# Minibinder design against an Actinomycetota transcriptional repressor

The target is a transcriptional repressor from Actinomycetota.

Target sequence: MTERLEENIREKFRRSGYTLTSQRRAVLEALKEAEGHPSAEDVYLLVKRKNPRVALGTVYQALSVLEEIGVVESKHWSESPTRYDLNVEPHLDIRCIRCGRVEEVSGVDLGDLESRIQENTPYRVTRATMLLEGICPACQDG

Starting binder: MSEEERQRRIREVVDELLELMEQSPDLFREVAEEFRKARELDGQALIDEVFRANGHVNMVVAFMDKSHPLYRRANRLADELDELLQQ

Here is the predicted structure of the unmutated complex.
């Protein structure tokens, strides 16, 4: 898994003409270590643990390049800072509107949903994504 | 690369950035001033102030319209500066 991810990332940098700088590598390592879908500020704090002088702008720039070349995907829930996800394959994410935690939802076949959507539109559907909102079990109890 | 060569190259990249930033002064005015002041310093003081200013260039670049004609060159010069500033 990790070896295949590393090879894929190196190939994307090669194709793009961007360099995998030491600072971009630090951001990637932070994304791998983060739980959930971190914000840019979460990534910044993780990078600072090993690179105390890193500038916030450098983290934003690295995330912008990683998104441009398809290594990460940004997620834009309403009323929430942008979150970043190394899992760029189709999947479902849900955000708690009370506490803001994000989790992946498993066991749902997105292919069935995409097929049903295609049946109901004359457009040729080229991509589908879904961002879910709800209330997590902990927030339901409180 | 020797320390003298590294600092010479840093000054060259800063000069290229300043020339680029003059082409879009509204976007870069404050950062350009930081680089002009940093450029008057020597040794470690130069390194420290260029490092700080380049963090601000990276912030501008991170939020630029990627179709902006200066985007790719600004990004590349900022990357080169970041690599020169390591060690």
């Amino acid at each position: 898994m990790t070896e295949r991810l590393e090879e894929n990332i190196r190939e994307k940098f090669r194709r793009s003409g961007y360099t995998l700088t030491s600072q971009r590598r630090a951001v990637l390592e932070a994304l791998k270590e983060a739980e959930g879908h971190p914000s840019a500020e979460d990534v910044y704090l993780l990078v600072k643990r090993k690179n105390p002088r890193v500038a916030l702008g450098t983290v934003y720039q690295a995330l912008s390049v990683l998104e441009e070349i398809g290594v990460v995907e940004s997620k834009h829930w309403s009323e929430s800072p942008t979150r970043y996800d190394l899992n760029v394959e189709p999947h479902l994410d849900i955000r708690c509107i009370r506490c803001g935690r994000v989790e992946e939802v498993s066991g749902v076949d997105l292919g069935d949903l995409e097929s049903r959507i295609q049946e109901n539109t004359p457009y040729r559907v080229t991509r589908a994504t879904m961002l879910l909102e709800g209330i997590c079990p902990a927030c339901q109890d409180g | 690369m020797s320390e003298e060569e590294r600092q010479r190259r840093i000054r060259e990249v800063v000069d290229e950035l300043l020339e680029l930033m003059e082409q879009s002064p509204d976007l870069f005015r404050e950062v350009a001033e930081e680089f002009r002041k940093a450029r008057e310093l020597d040794g470690q003081a130069l390194i420290d102030e260029v490092f700080r200013a380049n963090g601000h260039v990276n912030m501008v670049v991170a939020f630029m319209d990627k179709s902006h004609p200066l985007y790719r060159r600004a990004n590349r010069l900022a990357d080169e500066l970041d690599e020169l500033l390591q060690q």

All structures and changes in binding described here are computed predictions, not measurements.

## Helices 3 and 4 around target Gln61 and Tyr18

The first variant makes the swap p.Asn75Lys in the binder's helix 4, and predicted affinity decreases sharply. Asn75 hydrogen-bonds to target Arg24 and Gln61, whereas the lysine variant has no reliably modelled binding mode. A longer, positively charged side chain is probably unwelcome beside that arginine. The starting design remains the baseline, the best design so far, on which each new variant is built.

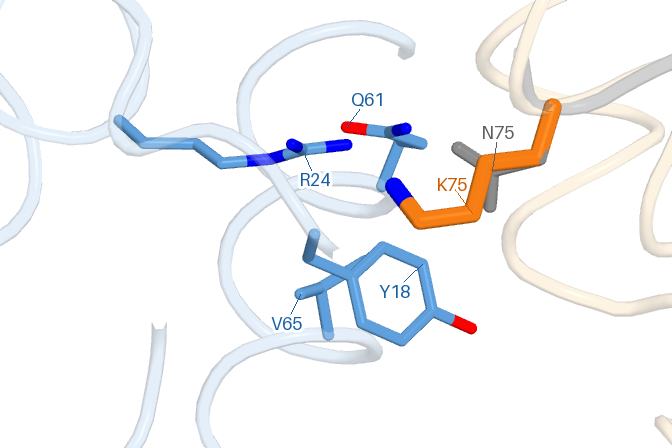
The swap p.Asn75Lys overlaid on the baseline pose, with the old side chain gray, the new one orange and target Tyr18, Arg24, Gln61 and Val65 blue. The close-ups each come from a single predicted structure, whose polar contacts are dashed; some don't hold up in repeat predictions, and the text doesn't count them.

With p.Ala62Leu/p.Asn75Gln/p.Asp79Ala, predicted affinity again decreases greatly. In the baseline, binder Ala62 rests against target Tyr60 and Gln61, while binder Asn75 and Asp79 both make polar contacts with target Arg24 and Gln61. The variant cannot be placed with confidence. Added bulk at 62, extra length at 75 or loss of the Asp79 salt bridge could each be responsible.

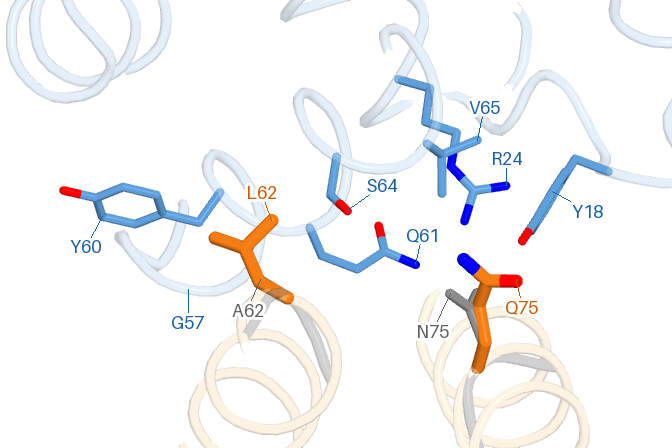
The swaps p.Ala62Leu/p.Asn75Gln overlaid on the baseline pose, near target Tyr18, Arg24, Tyr60 and Gln61.

For p.Val57Leu/p.Asn58Leu/p.Asn75Val, predicted affinity increases, and this variant becomes the baseline. Binder position 57 makes no lasting target contact before or after. Leu58 keeps the packing against target Gly57, Thr58 and Gln61 but cannot make asparagine's hydrogen bond to Thr58. Val75 exchanges the hydrogen bonds to target Arg24 and Gln61 for contact with Tyr18, whose ring is a plausible partner for a small nonpolar side chain.

Elsewhere, hydrogen bonds from binder Tyr71 to target Glu68 and from binder Asp79 to target Gln61 disappear. The gain comes despite these losses, and no single swap can be credited with it.

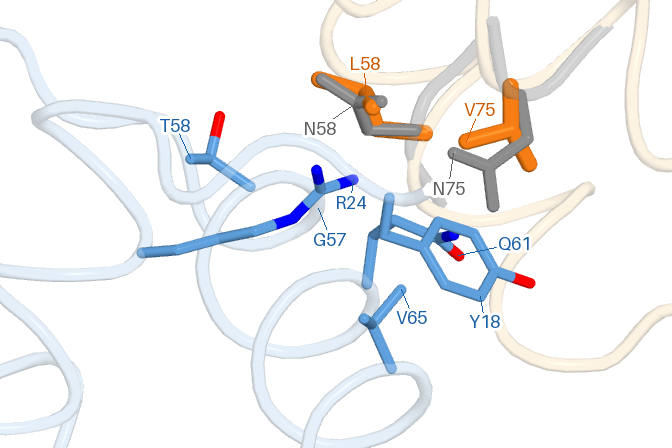
The swaps p.Asn58Leu/p.Asn75Val with target Tyr18, Arg24, Gly57, Thr58 and Gln61.

The helix 4 swap p.Tyr71Trp brings a large decrease in predicted affinity. Binder Tyr71 hydrogen-bonds to target Tyr18, and with tryptophan there the complex is no longer well defined. The missing hydroxyl or the larger ring system may be the cause.

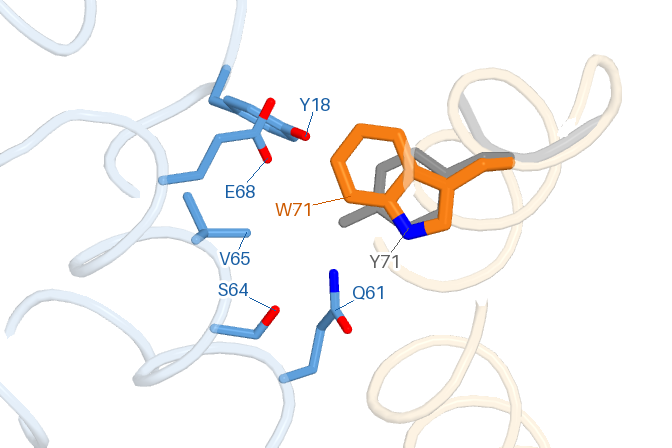
The swap p.Tyr71Trp overlaid on the baseline pose, near target Tyr18, Val65 and Glu68.

Next, p.Gly55Val/p.Ala62Met/p.Arg72Lys decreases predicted affinity steeply, leaving no dependable model of the complex. Binder Gly55 only grazes target Ala55 and Gly57, and binder Ala62 lies against target Tyr60 and Gln61, so larger residues could hold helix 3 away. Binder Arg72 hydrogen-bonds to target Tyr18 and the Ser16 backbone, leans on Tyr18 and forms a salt bridge with Glu68. Lysine keeps the charge but lacks the flat guanidinium group that probably supports this network.

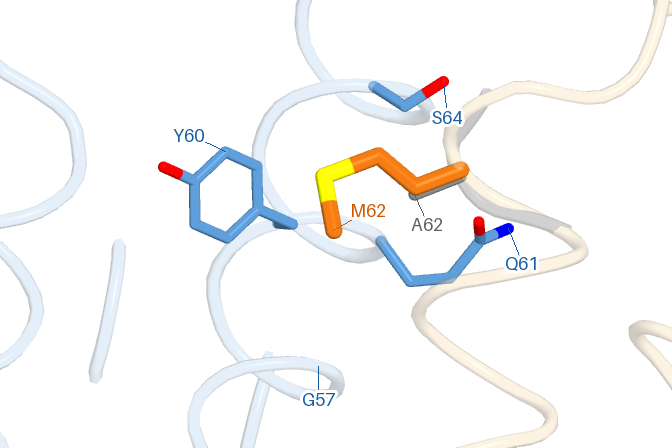
The swap p.Ala62Met overlaid on the baseline pose, near target Gly57, Tyr60, Gln61 and Ser64.

## The binder loop beside target Ser64 and Glu68

When p.Lys66Asn alters the loop between helices 3 and 4, predicted affinity decreases. Lys66 hydrogen-bonds to target Ser64 and lies along Glu68. Asn66 still touches Glu68 and now hydrogen-bonds to it, but the bond to Ser64 is gone. Lysine's reach, or its positive charge beside an acidic residue, seems to be worth more than the replacement bond.

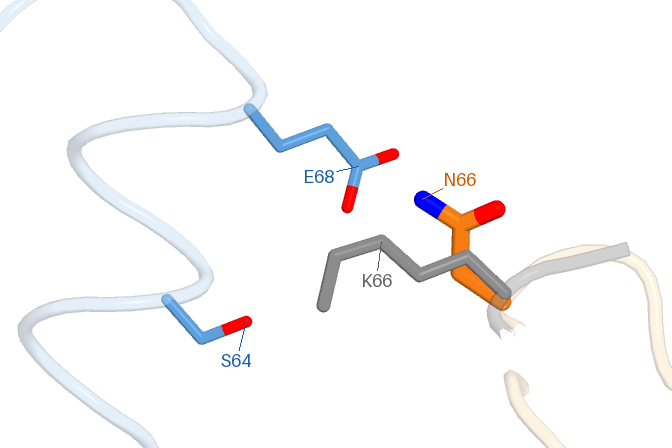
The swap p.Lys66Asn with target Ser64 and Glu68.

The variant p.Phe51Tyr/p.Lys66Ala/p.Asp82Ala shows a strong decrease in predicted affinity, and its position on the target is uncertain. Alanine at 66 cannot make lysine's side-chain bond to target Ser64. Tyrosine adds a hydroxyl to the ring that rests on target Arg53, while binder Asp82 only brushes target Gln23 and Thr58 in this baseline. Losing Lys66 is a reasonable suspect, though the effects are not separated.

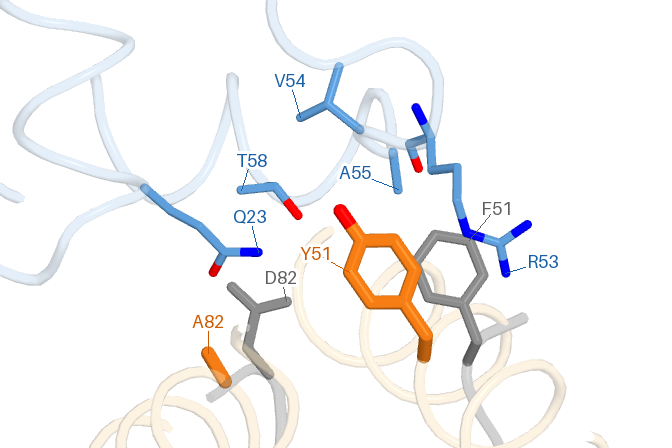
The swaps p.Phe51Tyr/p.Asp82Ala with target Gln23, Arg53, Val54, Ala55 and Thr58.

## Helix 3 along target Leu56 to Gln61

With p.Met59Lys in helix 3, predicted affinity decreases by a wide margin. Met59 packs against target Leu56, Gly57 and Tyr60, whereas Lys59 keeps only a glancing contact with Gly57. Both side chains are long and flexible, so the likely problem is a charged tip on a largely nonpolar patch.

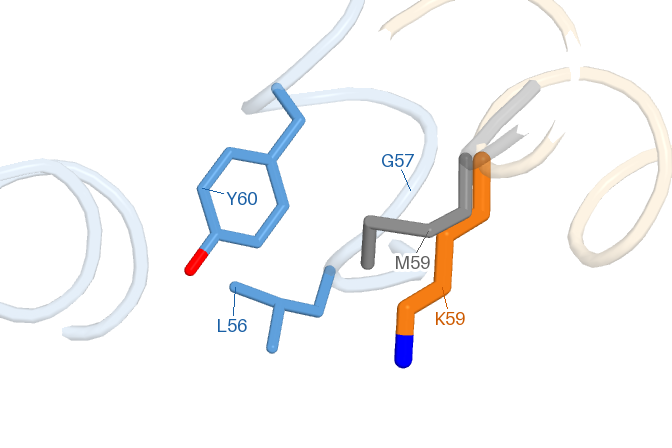
The swap p.Met59Lys with target Leu56, Gly57 and Tyr60.

The combination p.Phe51Met/p.Met59Phe/p.Asp82Thr also decreases predicted affinity greatly, and no trustworthy bound arrangement emerges. Phenylalanine keeps position 59 nonpolar, but a rigid ring may fit target Leu56, Gly57 and Tyr60 less well than methionine does. That reading is tentative, since the binder also loses its ring beside target Arg53 and its acid near target Gln23.

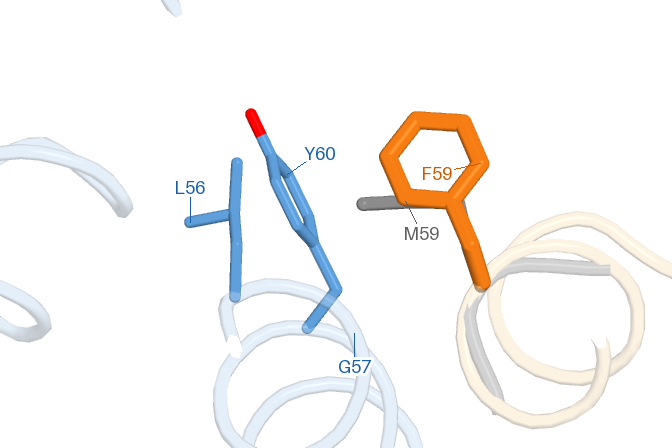
The swap p.Met59Phe with target Leu56, Gly57 and Tyr60.

For p.Leu58Val/p.Arg72His/p.Val75Arg, the decrease in predicted affinity is large, and the new contacts cannot be assigned. Valine at 58 is shorter than leucine and less suited to a helix. Histidine is unlikely to span target Ser16, Tyr18 and Glu68 as binder Arg72 does. Arginine at 75 replaces compact packing on target Tyr18 with a positive charge near target Arg24, recalling the earlier lysine.

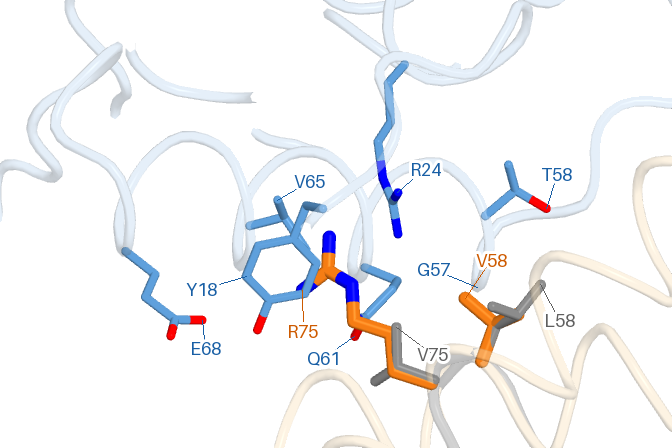
The swaps p.Leu58Val/p.Val75Arg overlaid on the baseline pose, near target Tyr18, Arg24, Thr58 and Gln61.

On its own, p.Ala62Leu decreases predicted affinity sharply. Binder Ala62 sits against target Tyr60 and Gln61, close enough for a backbone hydrogen bond with target Ser64. The leucine variant finds no convincing placement, which suggests there is little room here. Crowding may therefore also contribute in the earlier variants that enlarge this residue.

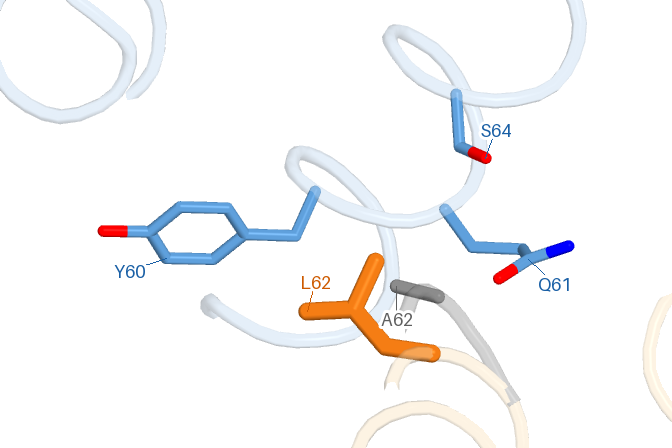
The swap p.Ala62Leu with target Tyr60, Gln61 and Ser64.

With p.Leu58Asn, which restores the starting residue, predicted affinity increases, and the swap joins the baseline. Asn58 retains the packing on target Gly57, Thr58 and Gln61 and adds hydrogen bonds to Thr58 and Gln61. An amide of about leucine's size apparently serves these polar neighbours better.

Elsewhere, binder Asp79 regains its hydrogen bond to target Gln61 and binder Asp82 settles against target Gln23, although binder Arg72 loses its salt bridge to target Glu68. The result suggests that the earlier triple swap gained in spite of Leu58.

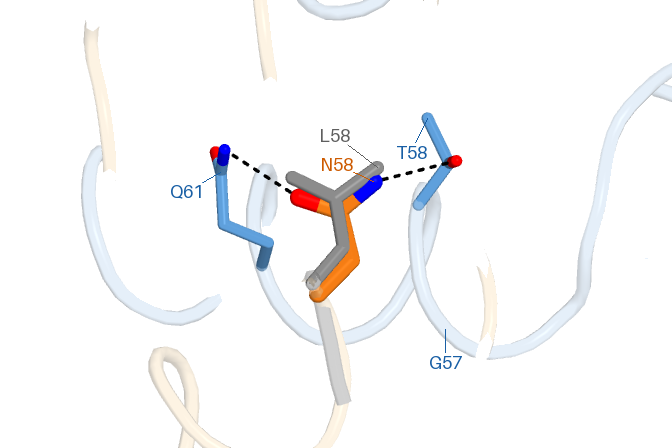
The swap p.Leu58Asn with target Gly57, Thr58 and Gln61.

## Contacts around target Arg24 and Arg53

The variant p.Phe51Asn/p.Lys66Arg/p.Asp79Asn produces a steep decrease in predicted affinity, with no clear binding mode. Binder Phe51 now covers target Arg53, Val54 and Ala55, a surface that a small amide would struggle to match. Arginine puts a bulkier head beside target Ser64 and Glu68, and asparagine at 79 removes the charge that pairs with target Arg24. Any of these could matter.

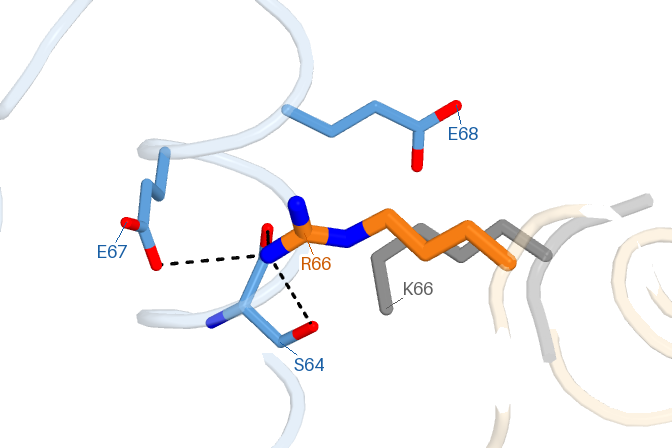
The swap p.Lys66Arg with target Ser64, Glu67 and Glu68.

After p.Asp79Glu in helix 4, predicted affinity decreases. Glu79 preserves the contact with target Thr21 and the salt bridge with Arg24, but loses the hydrogen bond to Gln61. Charge alone seems insufficient: the shorter aspartate holds its carboxylate where it can serve both Arg24 and Gln61.

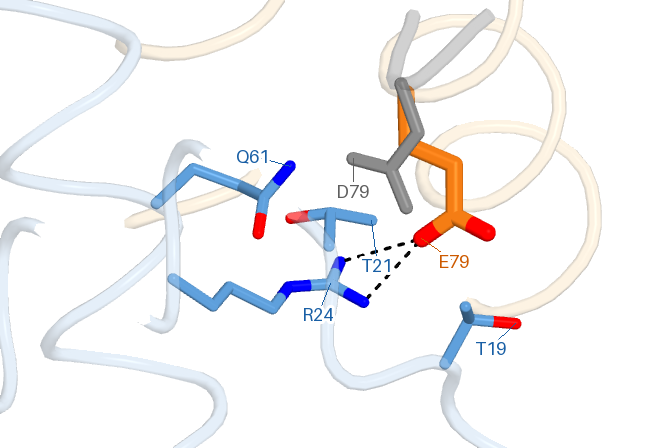
The swap p.Asp79Glu with target Thr19, Thr21, Arg24 and Gln61.

The single swap p.Phe51Met leaves predicted affinity essentially unchanged, and the baseline keeps phenylalanine. Met51 still lies against target Arg53 but gives up Val54 and Ala55, so those extra contacts appear to add little. This tolerance hints that the swaps at 59 or 82 explain the earlier loss in the variant containing Met51, though the baseline differed.

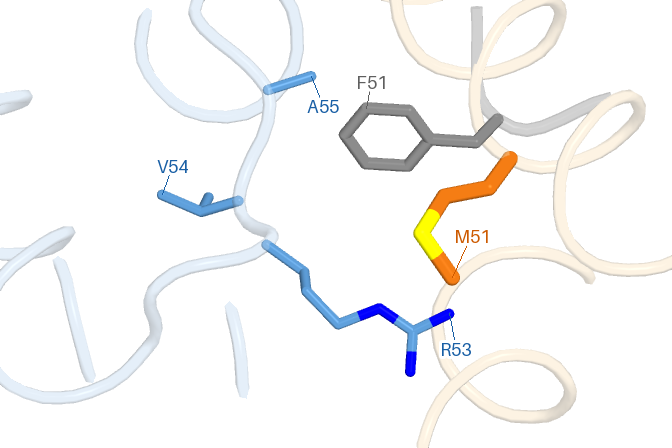
The swap p.Phe51Met with target Arg53, Val54 and Ala55.

With p.Phe51Trp/p.Asn58Ile/p.Gln86Asp, predicted affinity decreases strongly and the modelled complex becomes unreliable. Isoleucine cannot supply the hydrogen bonds that binder Asn58 makes to target Thr58 and Gln61. Tryptophan may be too large beside target Arg53, and aspartate may be too short to keep binder Gln86's bond to target Ser22.

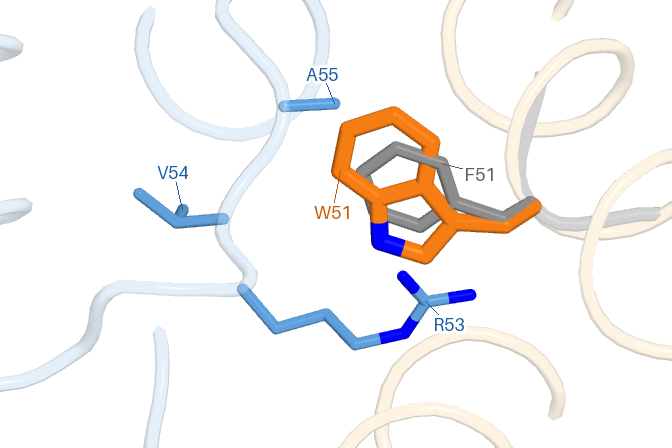
The swap p.Phe51Trp overlaid on the baseline pose, near target Arg53, Val54 and Ala55.

## Helix 4 along target Tyr18 to Arg24

The swaps p.Ile47Ala/p.Val75Ala/p.Glu83Phe together cause a large decrease in predicted affinity, and the resulting geometry is unresolved. Binder Ile47 only skims target Arg53, so its contacts explain little. Alanine at 75 offers less surface to target Tyr18 than valine does. Phenylalanine at 83 cannot reproduce glutamate's hydrogen bonds to the backbone and side chain of target Ser22.

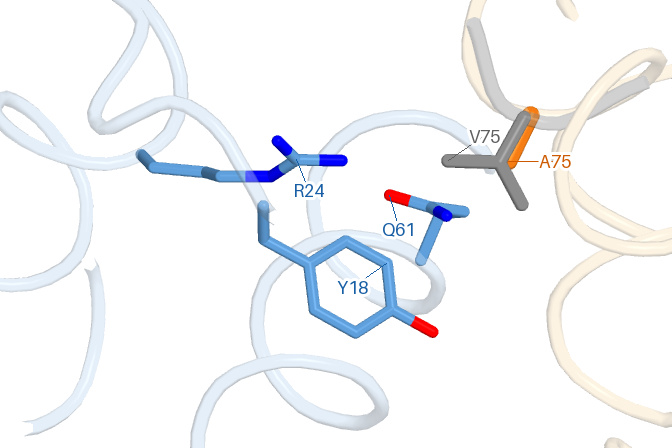
The swap p.Val75Ala with target Tyr18, Arg24 and Gln61.

For p.Phe51Tyr/p.Val61Pro/p.Asp79Asn, predicted affinity decreases greatly, without a credible docked structure. Binder Val61 touches target Gln61, and a proline there probably distorts helix 3. Asparagine at 79 again forfeits the charge pairing with target Arg24, while tyrosine makes the ring beside target Arg53 more polar. Neither of those two swaps is tested alone, so their shares are unknown.

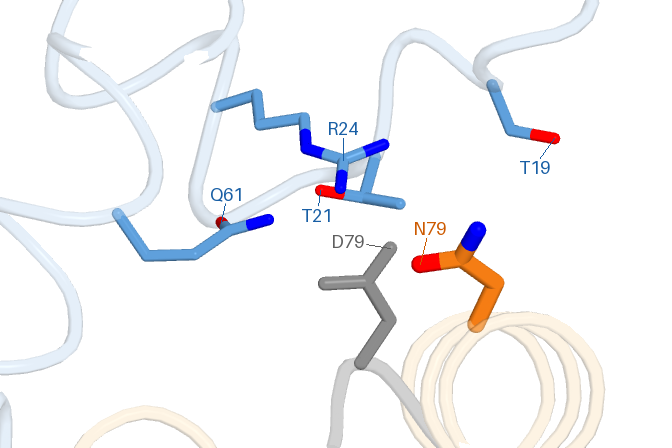
The swap p.Asp79Asn with target Thr19, Thr21, Arg24 and Gln61.

## The whole interface

The best design carries p.Val57Leu/p.Asn75Val, with position 58 back at asparagine. Its predicted affinity is greatly increased over the start, and its interface is modelled with confidence. Of the two new residues only Val75 steadily touches the target, but no variant separates their contributions.

Final binder: MSEEERQRRIREVVDELLELMEQSPDLFREVAEEFRKARELDGQALIDEVFRANGHLNMVVAFMDKSHPLYRRAVRLADELDELLQQ

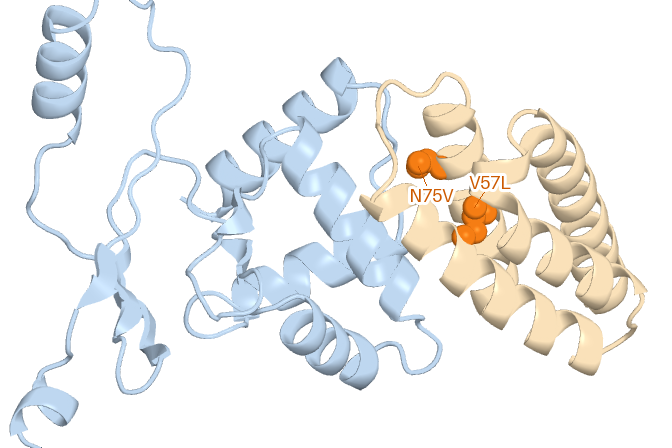
The final complex, with the target pale blue, the binder pale orange and the side chains that differ from the start as orange spheres.

On binder helix 3, the predictions favor a close fit: asparagine at 58 to bond with target Thr58 and Gln61, flexible nonpolar methionine at 59 against target Leu56 and Tyr60, and small alanine at 62. Either phenylalanine or methionine serves at 51, against target Arg53. Binder Asp48 pairs with that arginine and binder Phe63 rests on target Tyr60, though neither is varied.

In the loop and helix 4, they favor lysine at 66 reaching target Ser64, and tyrosine at 71, arginine at 72 and compact valine at 75 around target Tyr18. Aspartate suits 79, where it links target Arg24 and Gln61. Binder Asp82, Glu83 and Gln86 add polar contacts around target Ser22 and Gln23, but like Arg72 they are changed only in combination.

The clearest things to avoid are lysine at 59 or 75, leucine's bulk at 62 and tryptophan at 71. Smaller predicted costs come with leucine at 58, asparagine at 66 and glutamate at 79, each of which keeps its packing but gives up hydrogen bonding that the preferred residue provides.